Scientist: The target is a bacterial DUF2000 domain-containing protein.

Target sequence: MNEEKKCVMVIDENLPLGLIANTAAILGNTMGSHYPDLVGADVSDKEGNEHMGIISIPIPILKGNKDVLMDLINKLSDEKYKDIVVADFSDVAQSCNIYDEYIEKISKVNLGEMNYFGLALYGNKKLINKLTGSMGLLR

Starting minibinder: MDLEALYKFYLKQMDYQDDEYFEQIKEALGGDIAEKIIEEEGHDAFWDKVQEMADEYKAELAAAQ

Folding the sequences together gives this model.
Amino acid sequence: MNEEKKCVMVIDENLPLGLIANTAAILGNTMGSHYPDLVGADVSDKEGNEHMGIISIPIPILKGNKDVLMDLINKLSDEKYKDIVVADFSDVAQSCNIYDEYIEKISKVNLGEMNYFGLALYGNKKLINKLTGSMGLLR
Amino acid sequence: MDLEALYKFYLKQMDYQDDEYFEQIKEALGGDIAEKIIEEEGHDAFWDKVQEMADEYKAELAAAQ
């Protein structure tokens, strides 16, 4: 485990519960696929049953909204944050039935033209905390 | 100012995140002082100062051993 790194999600608290959950699931899958070392080994319970390995680090899910998420996107363009891994999920992505539609639609918009539902950030703990440390947990 | 409390909750904040940790860090700094820094300089500057103070306290603890 890299003790110098932190992963957080920021999700629009005003979304319907199902969309909040779906956003977290999509962002979690994206992060796990790109950084598979974050997923722990399979484990055995007391009876010897195997359980698939899961994420090995905490992922706080923080309250955001449309404006908070846009502000984060703008801040993350600063050179000092170049090494922070960012995954996003947006109305552009949510509006698509197949991935080829997403490719087409996103190619025609700028960062400021999207309504972000959530972001996952992964990187240096101090930088992540500087960006997100004042945000409350999504409850 | 309570540097021991500040450092304690800073470590918790680095490992996870909870509204309580942020509030306890502000309280440890001095609530009025913390809010003034946030208001006048922003959250980025607030966390820079907290992180500097936590690093200095950690170094002092290490030197005392």
């Amino acid at each position: 485990m890299n003790e110098e790194k932190k992963c957080v999600m920021v999700i629009d608290e005003n979304l319907p519960l199902g969309l909040i959950a779906n956003t977290a699931a999509i962002l979690g899958n994206t992060m796990g696929s790109h950084y598979p070392d974050l997923v722990g080994a399979d484990v055995s319970d007391k009876e010897g049953n195997e359980h698939m390995g899961i994420i090995s680090i905490p992922i706080p899910i923080l309250k955001g909204n449309k404006d908070v998420l846009m502000d984060l996107i703008n801040k993350l363009s600063d050179e000092k944050y170049k090494d922070i891994v960012v995954a996003d999920f947006s109305d552009v992505a949510q509006s698509c039935n197949i991935y080829d539609e997403y490719i087409e639609k996103i190619s025609k918009v700028n960062l400021g033209e999207m309504n972000y539902f959530g972001l996952a950030l992964y990187g240096n703990k101090k930088l992540i905390n500087k960006l997100t440390g004042s945000m409350g947990l999504l409850r | 100012m309570d540097l021991e409390a500040l450092y304690k909750f800073y470590l918790k904040q680095m490992d996870y995140q909870d509204d309580e940790y942020f509030e306890q860090i502000k309280e440890a700094l001095g609530g009025d002082i913390a809010e003034k820094i946030i208001e006048e300089e922003g959250h980025d500057a607030f966390w820079d100062k907290v992180q500097e103070m936590a690093d200095e306290y950690k170094a002092e603890l290490a030197a005392a051993q």

The structures and all effects on binding come from computation, and none has been tested by experiment.

The first trial is Q13W. In the binder's first helix, Q13 hydrogen-bonds to the target's N129 and G133 backbone, and through its own backbone to K6. Is the variant predicted to bind less well than the starting design?

Colleague: Yes, it is predicted to bind far less well. The variant has no reliable placement on the target, probably because a bulky indole fits poorly here. The starting design stays the parent.

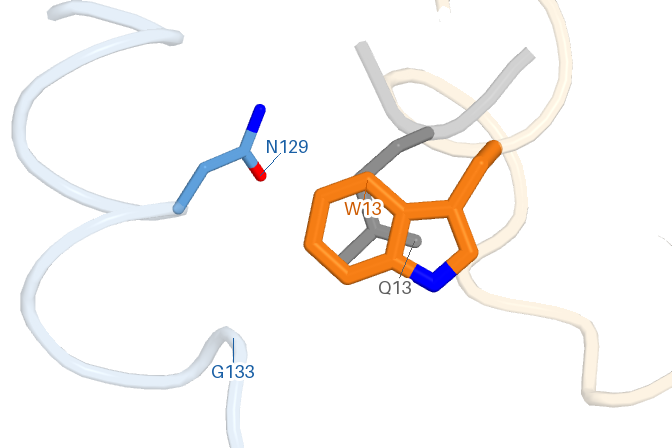
Q13W near target N129 and G133, with the old side chain gray, the new one orange and target residues blue. The close-ups each come from a single predicted structure, whose polar contacts are dashed; the description keeps to bonds found in a majority of the models.

Scientist: Binder D44, in the fourth helix, only grazes the target's K75, Y81 and K130. Does D44E improve predicted affinity?

Colleague: Yes, predicted affinity improves. Glutamate forms salt bridges with K75 and K80, hydrogen-bonds to Y81 and rests against K130. The extra methylene seems to bring the charge within reach of the lysines. This variant becomes the parent.

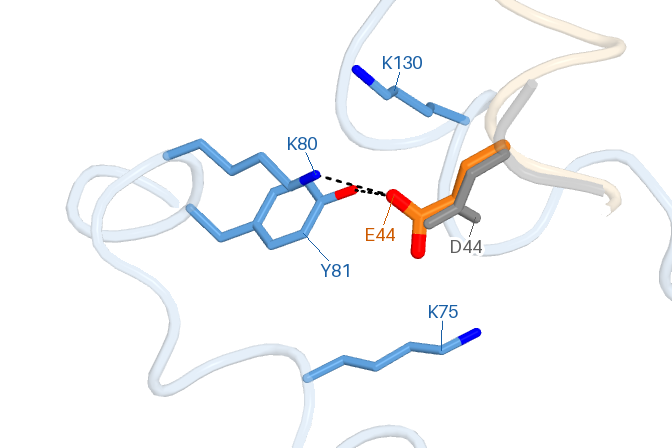
D44E with target K75, K80, Y81 and K130.

Scientist: Binder D15, in the first helix, forms a salt bridge with target K125. Would D15I be expected to bind any differently from the parent?

Colleague: Yes, more weakly in the prediction. Isoleucine just brushes target P58, and binder Y16 and Q17 lose some contacts. It likely gives up a useful charge pair for very little hydrophobic contact.

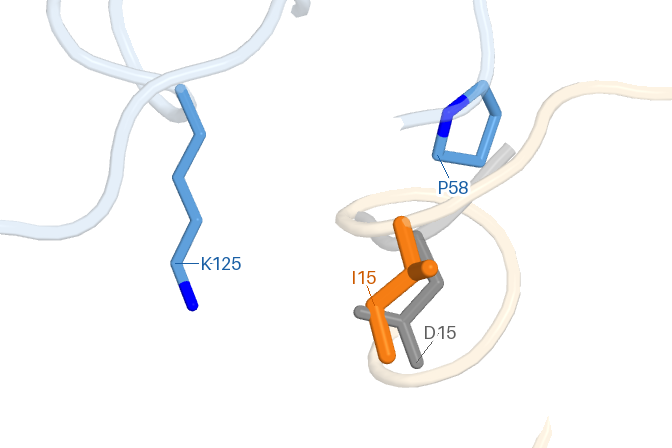
D15I with target P58 and K125.

Scientist: Next is M14W/E44Y. Binder M14 lies against target K125 and N129, with a backbone hydrogen bond to K125, while E44 pairs with K75 and K80. Is the variant expected to bind less well?

Colleague: Yes, much weaker binding is predicted, and no dependable complex emerges. Tryptophan may crowd the target helix, and tyrosine cannot form salt bridges, but this trial doesn't separate the effects.

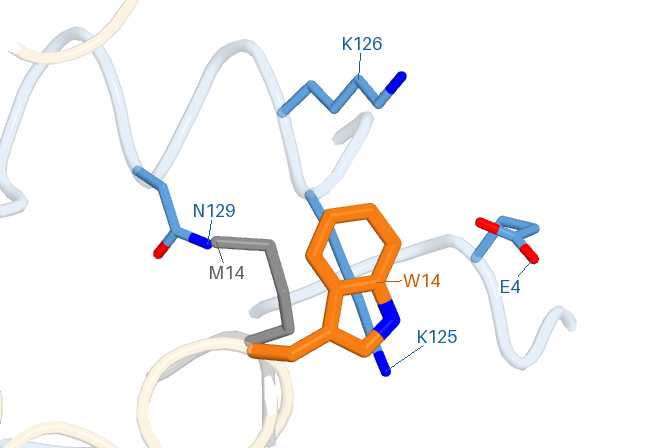
M14W with target K125, K126 and N129.

Scientist: In D18E/W47H, binder loop residue D18 starts out paired with target R139. W47, in the fourth helix, sits against target N129, K130 and G133 and hydrogen-bonds to S134. Does computed affinity improve?

Colleague: No, predicted affinity drops sharply, and the binder's position becomes uncertain. Histidine offers much less packing surface than tryptophan, though either mutation could be responsible.

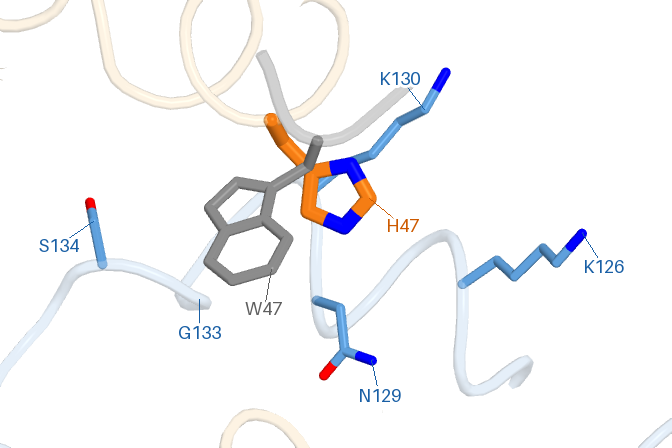
W47H with target N129, K130, G133 and S134.

Scientist: Take E44Y alone, replacing the glutamate that bonds to target K75, K80 and Y81. Would predicted binding differ?

Colleague: Yes, it is modelled as weaker. Tyrosine leans on Y81 and K130, but the salt bridges and hydrogen bond are gone, suggesting that this patch prefers charge to a ring. The loss is milder than with M14W/E44Y, so M14W probably added harm there.

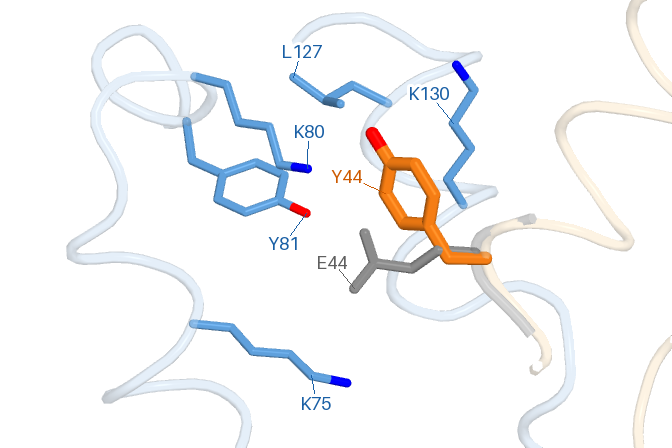
E44Y with target K75, K80, Y81 and K130.

Scientist: E44W/W47Q replaces both that glutamate and the binder tryptophan lying over target K130 and G133. Is a loss expected?

Colleague: Yes, a large one is predicted, with no trustworthy binding arrangement. Removing the charge and the neighboring ring may each contribute, and a tryptophan at 44 apparently doesn't make up for them.

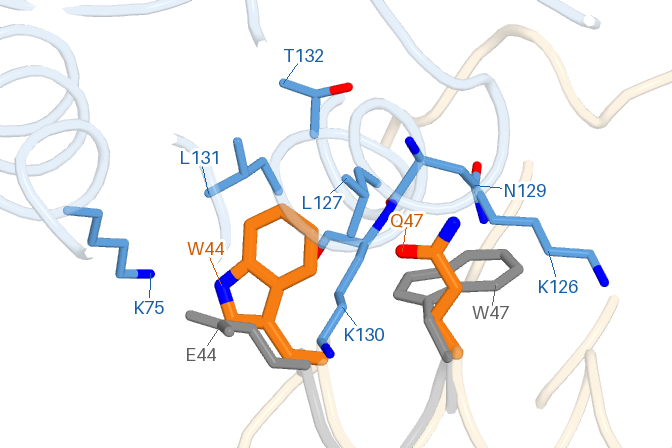
E44W/W47Q laid onto the parent's pose, with target K75, N129 and K130.

Scientist: Binder loop residue Q17 hydrogen-bonds to target K6 and the backbone of T132, G133 and M135, and nestles against P60, L62 and G133. Does Q17D raise predicted affinity?

Colleague: No, computed affinity falls steeply, and the variant finds no convincing position. Aspartate is shorter and cannot donate hydrogen bonds to backbone carbonyls. Its charge may also be costly beside proline and leucine.

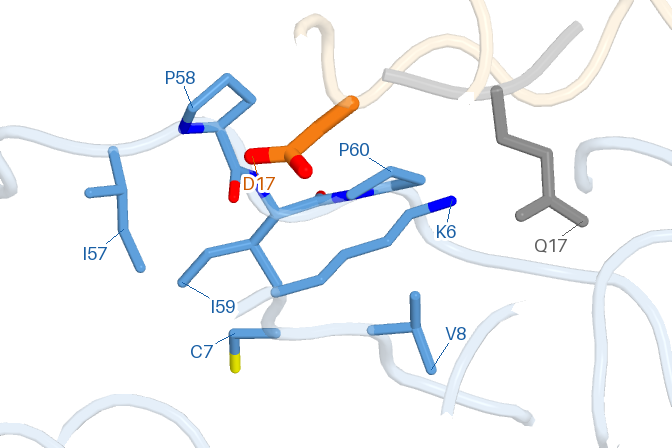
Q17D laid onto the parent's pose, with target K6, V8, P58 and P60.

Scientist: What about W47F alone? The binder's tryptophan covers target N129, K130 and G133 and bonds to S134. Would modelled binding change?

Colleague: Yes, it is predicted to be far weaker, without a well-defined complex. Phenylalanine is aromatic but smaller, and lacks the indole NH. The site may need tryptophan's breadth, its hydrogen bond, or both.

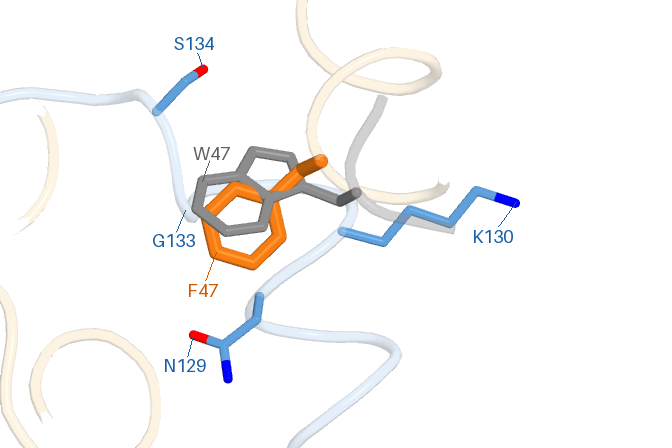
W47F with target N129, K130, G133 and S134.

Scientist: Q17R replaces the binder glutamine linking target K6 to the backbone around G133. Is it predicted to bind less well than the parent?

Colleague: Yes, far weaker binding is predicted. Arginine keeps the bonds to the target backbone and touches P60, L62 and L137, but loses the bond to K6. Binder Y16 also leaves P58 and P60, and D18 leaves R139. A longer, positive side chain beside a lysine may unsettle the whole loop.

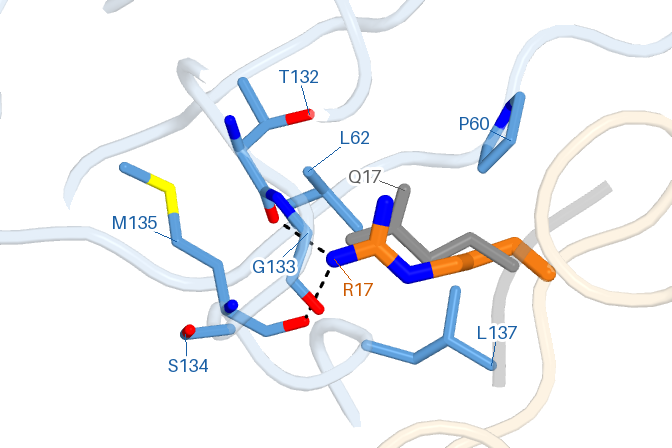
Q17R with target P60, L62, T132, G133, M135 and L137.

Scientist: Binder Q51, in the fourth helix, rests on target K126 and hydrogen-bonds to N129. Does Q51W improve computed affinity?

Colleague: No, predicted affinity drops. Tryptophan still touches K126 but loses the N129 bond, while binder Y16 and Q17 lose contacts with target P60 and G133. Its bulk may shift how the binder sits.

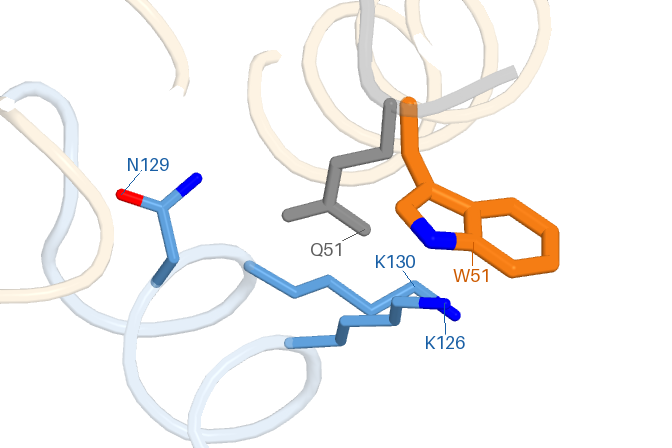
Q51W with target K126, N129 and K130.

Scientist: Now H43Q/W47D. Binder H43 touches and hydrogen-bonds to target S134, which W47 also bonds to while covering K130 and G133. Would predicted binding be any different?

Colleague: Yes, it is computed to be much weaker, with no credible docking position. Given W47F, losing the tryptophan could be enough, so we learn little about H43Q itself.

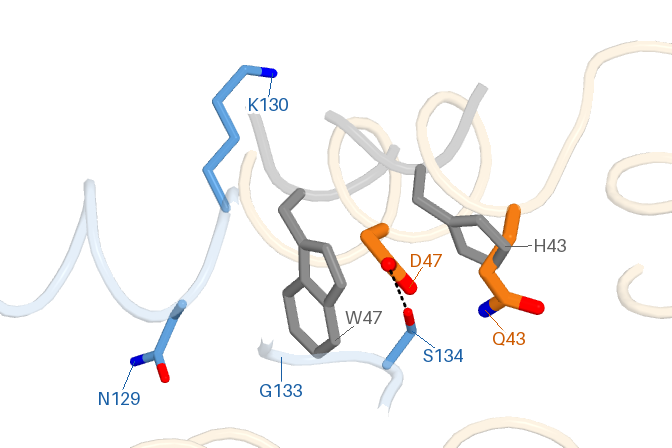
H43Q/W47D with target N129, K130, G133 and S134.

Scientist: Q17W puts a ring where the binder's glutamine bonds to target K6, T132, G133 and M135. Is this variant expected to bind less well?

Colleague: Yes, a large loss is predicted. Tryptophan presses against target K6, V8, P60, L62, T132, G133 and L137, yet makes no hydrogen bonds. As with arginine, binder Y16 loses its packing and D18 its salt bridge. Broader contact apparently cannot replace a precise polar fit.

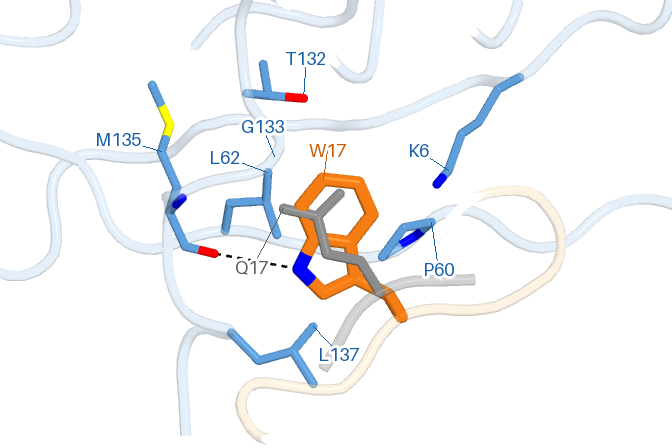
Q17W with target K6, P60, L62, T132, G133 and L137.

Scientist: Q51S shortens the binder side chain that meets target K126 and N129. Is modelled affinity any better?

Colleague: No, predicted affinity is about steady, and the parent is kept. Serine hardly reaches K126 and has no bond to N129. That bond therefore looks dispensable, which points to bulk as the trouble with Q51W.

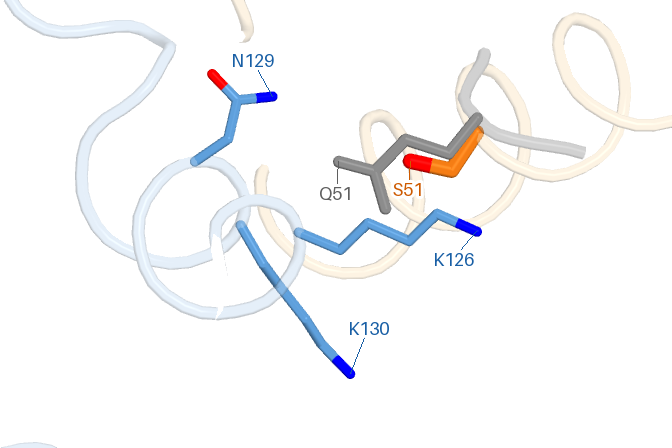
Q51S with target K126, N129 and K130.

Scientist: Q13Y/Q51F replaces the binder glutamines that hydrogen-bond to target N129, with Q13 also reaching G133 and Q51 touching K126. Would predicted binding differ?

Colleague: Yes, it is modelled as far weaker. Tyrosine touches G133 and bonds to its backbone, and phenylalanine lies against K126, N129 and K130. However, binder Y16 loses its hold on target K6 and P60. Large rings may displace the loop, echoing the tryptophan trials at both positions, though neither mutation is isolated here.

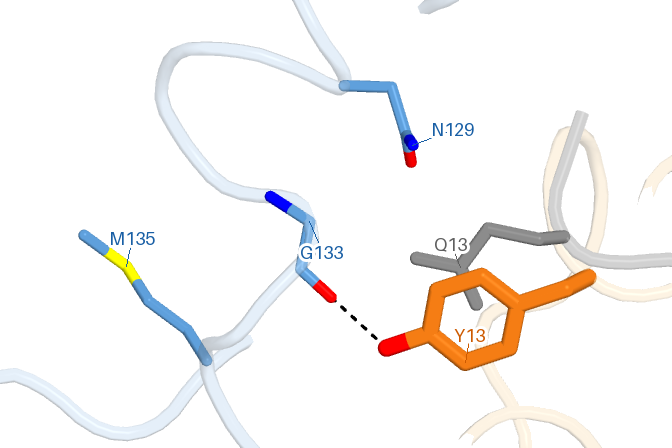
Q13Y with target N129, G133 and M135.

Scientist: Q17N shortens the binder amide that spans target K6 and the T132, G133 and M135 backbone. Is a loss expected?

Colleague: Yes, weaker binding is predicted, though the drop is less severe than with the other replacements there. Asparagine keeps the bonds to K6 and T132 and touches P60 and L62, but misses G133 and M135. Binder Q13, Y16 and D19 also lose hydrogen bonds. The amide seems suitable but its reach too short.

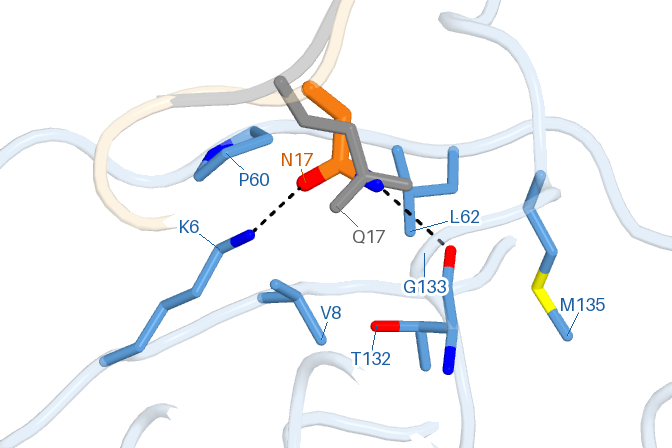
Q17N with target K6, P60, L62, T132, G133 and M135.

Scientist: Binder D18 forms a salt bridge with target R139. Does D18E alone improve computed affinity?

Colleague: No, predicted affinity drops sharply. The salt bridge survives and binder D19 gains one with R139, while Y16 loses its backbone bond to target K6. Those contacts don't explain so large a fall. It does mean that W47H can't be singled out in D18E/W47H.

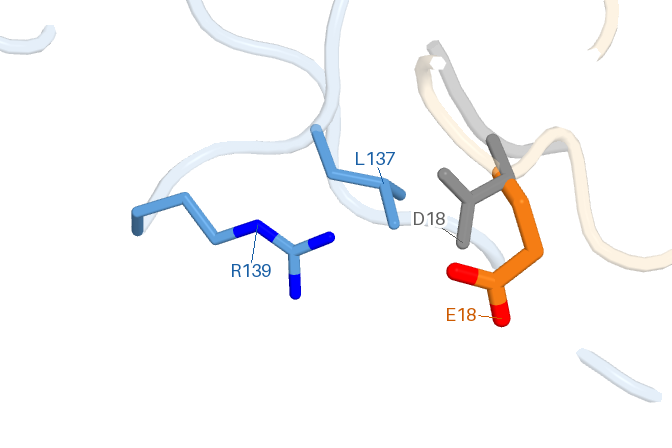
D18E with target L137 and R139.

Scientist: Consider Q13L/Q51D. Binder Q13 bonds to target K6, N129 and G133, while Q51 touches K126 and bonds to N129. Would this be expected to bind differently from the parent?

Colleague: Yes, more strongly in the prediction, and it becomes the parent. Leucine rests against N129, and its backbone hydrogen-bonds to K6 and N129. Aspartate touches K126 without a salt bridge. Binder D19 gains a salt bridge with target R139, though Q17 loses contact with G133. Leucine may fit where rings cannot, and an acid may suit the nearby lysines, but neither mutation can take the credit alone.

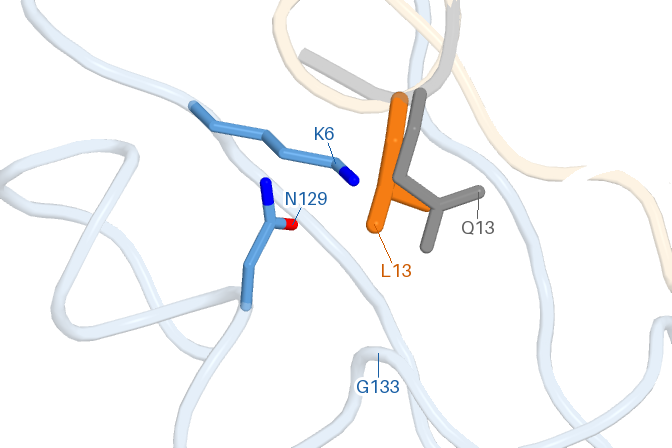
Q13L with target K6, N129 and G133.

Scientist: Which design is best overall?

Colleague: The one carrying Q13L/D44E/Q51D. It has a confidently modelled interface and is predicted to bind better than the starting design.

Final sequence: MDLEALYKFYLKLMDYQDDEYFEQIKEALGGDIAEKIIEEEGHEAFWDKVDEMADEYKAELAAAQ

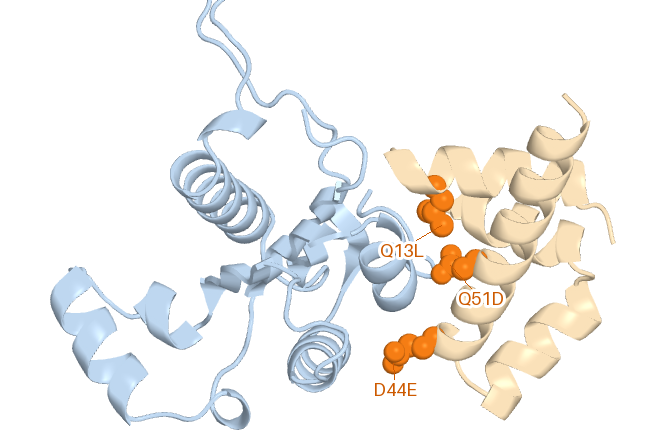
The final complex, with the target pale blue, the binder pale orange and the side chains that differ from the start as orange spheres.

Scientist: So what does this target want from a binder?

Colleague: The predictions favor keeping Q17 and W47 at the heart of the binder's interface. Glutamine seems to have the length and neutral amide to link target K6 with the backbone at T132 and M135. Tryptophan covers target K130 and G133 and bonds to S134, and even phenylalanine is a poor substitute.

Around these, they favor acids of suitable length facing the target's positive charges: D15 for K125, E44 for K75 and K80, and aspartate rather than glutamate at 18 for R139. Binder D19, D48 and D55 also form salt bridges, and Y16, F22 and H43 add packing, but none was tested alone. Leucine at 13 is favored together with aspartate at 51, a position that also tolerates serine.

They disfavor large rings at binder positions 13, 17, 44 and 51, and probably 14. They also argue against trading salt bridges for hydrophobic contact, or pulling Y16 away from target K6, P58 and P60, which accompanies several of the predicted losses.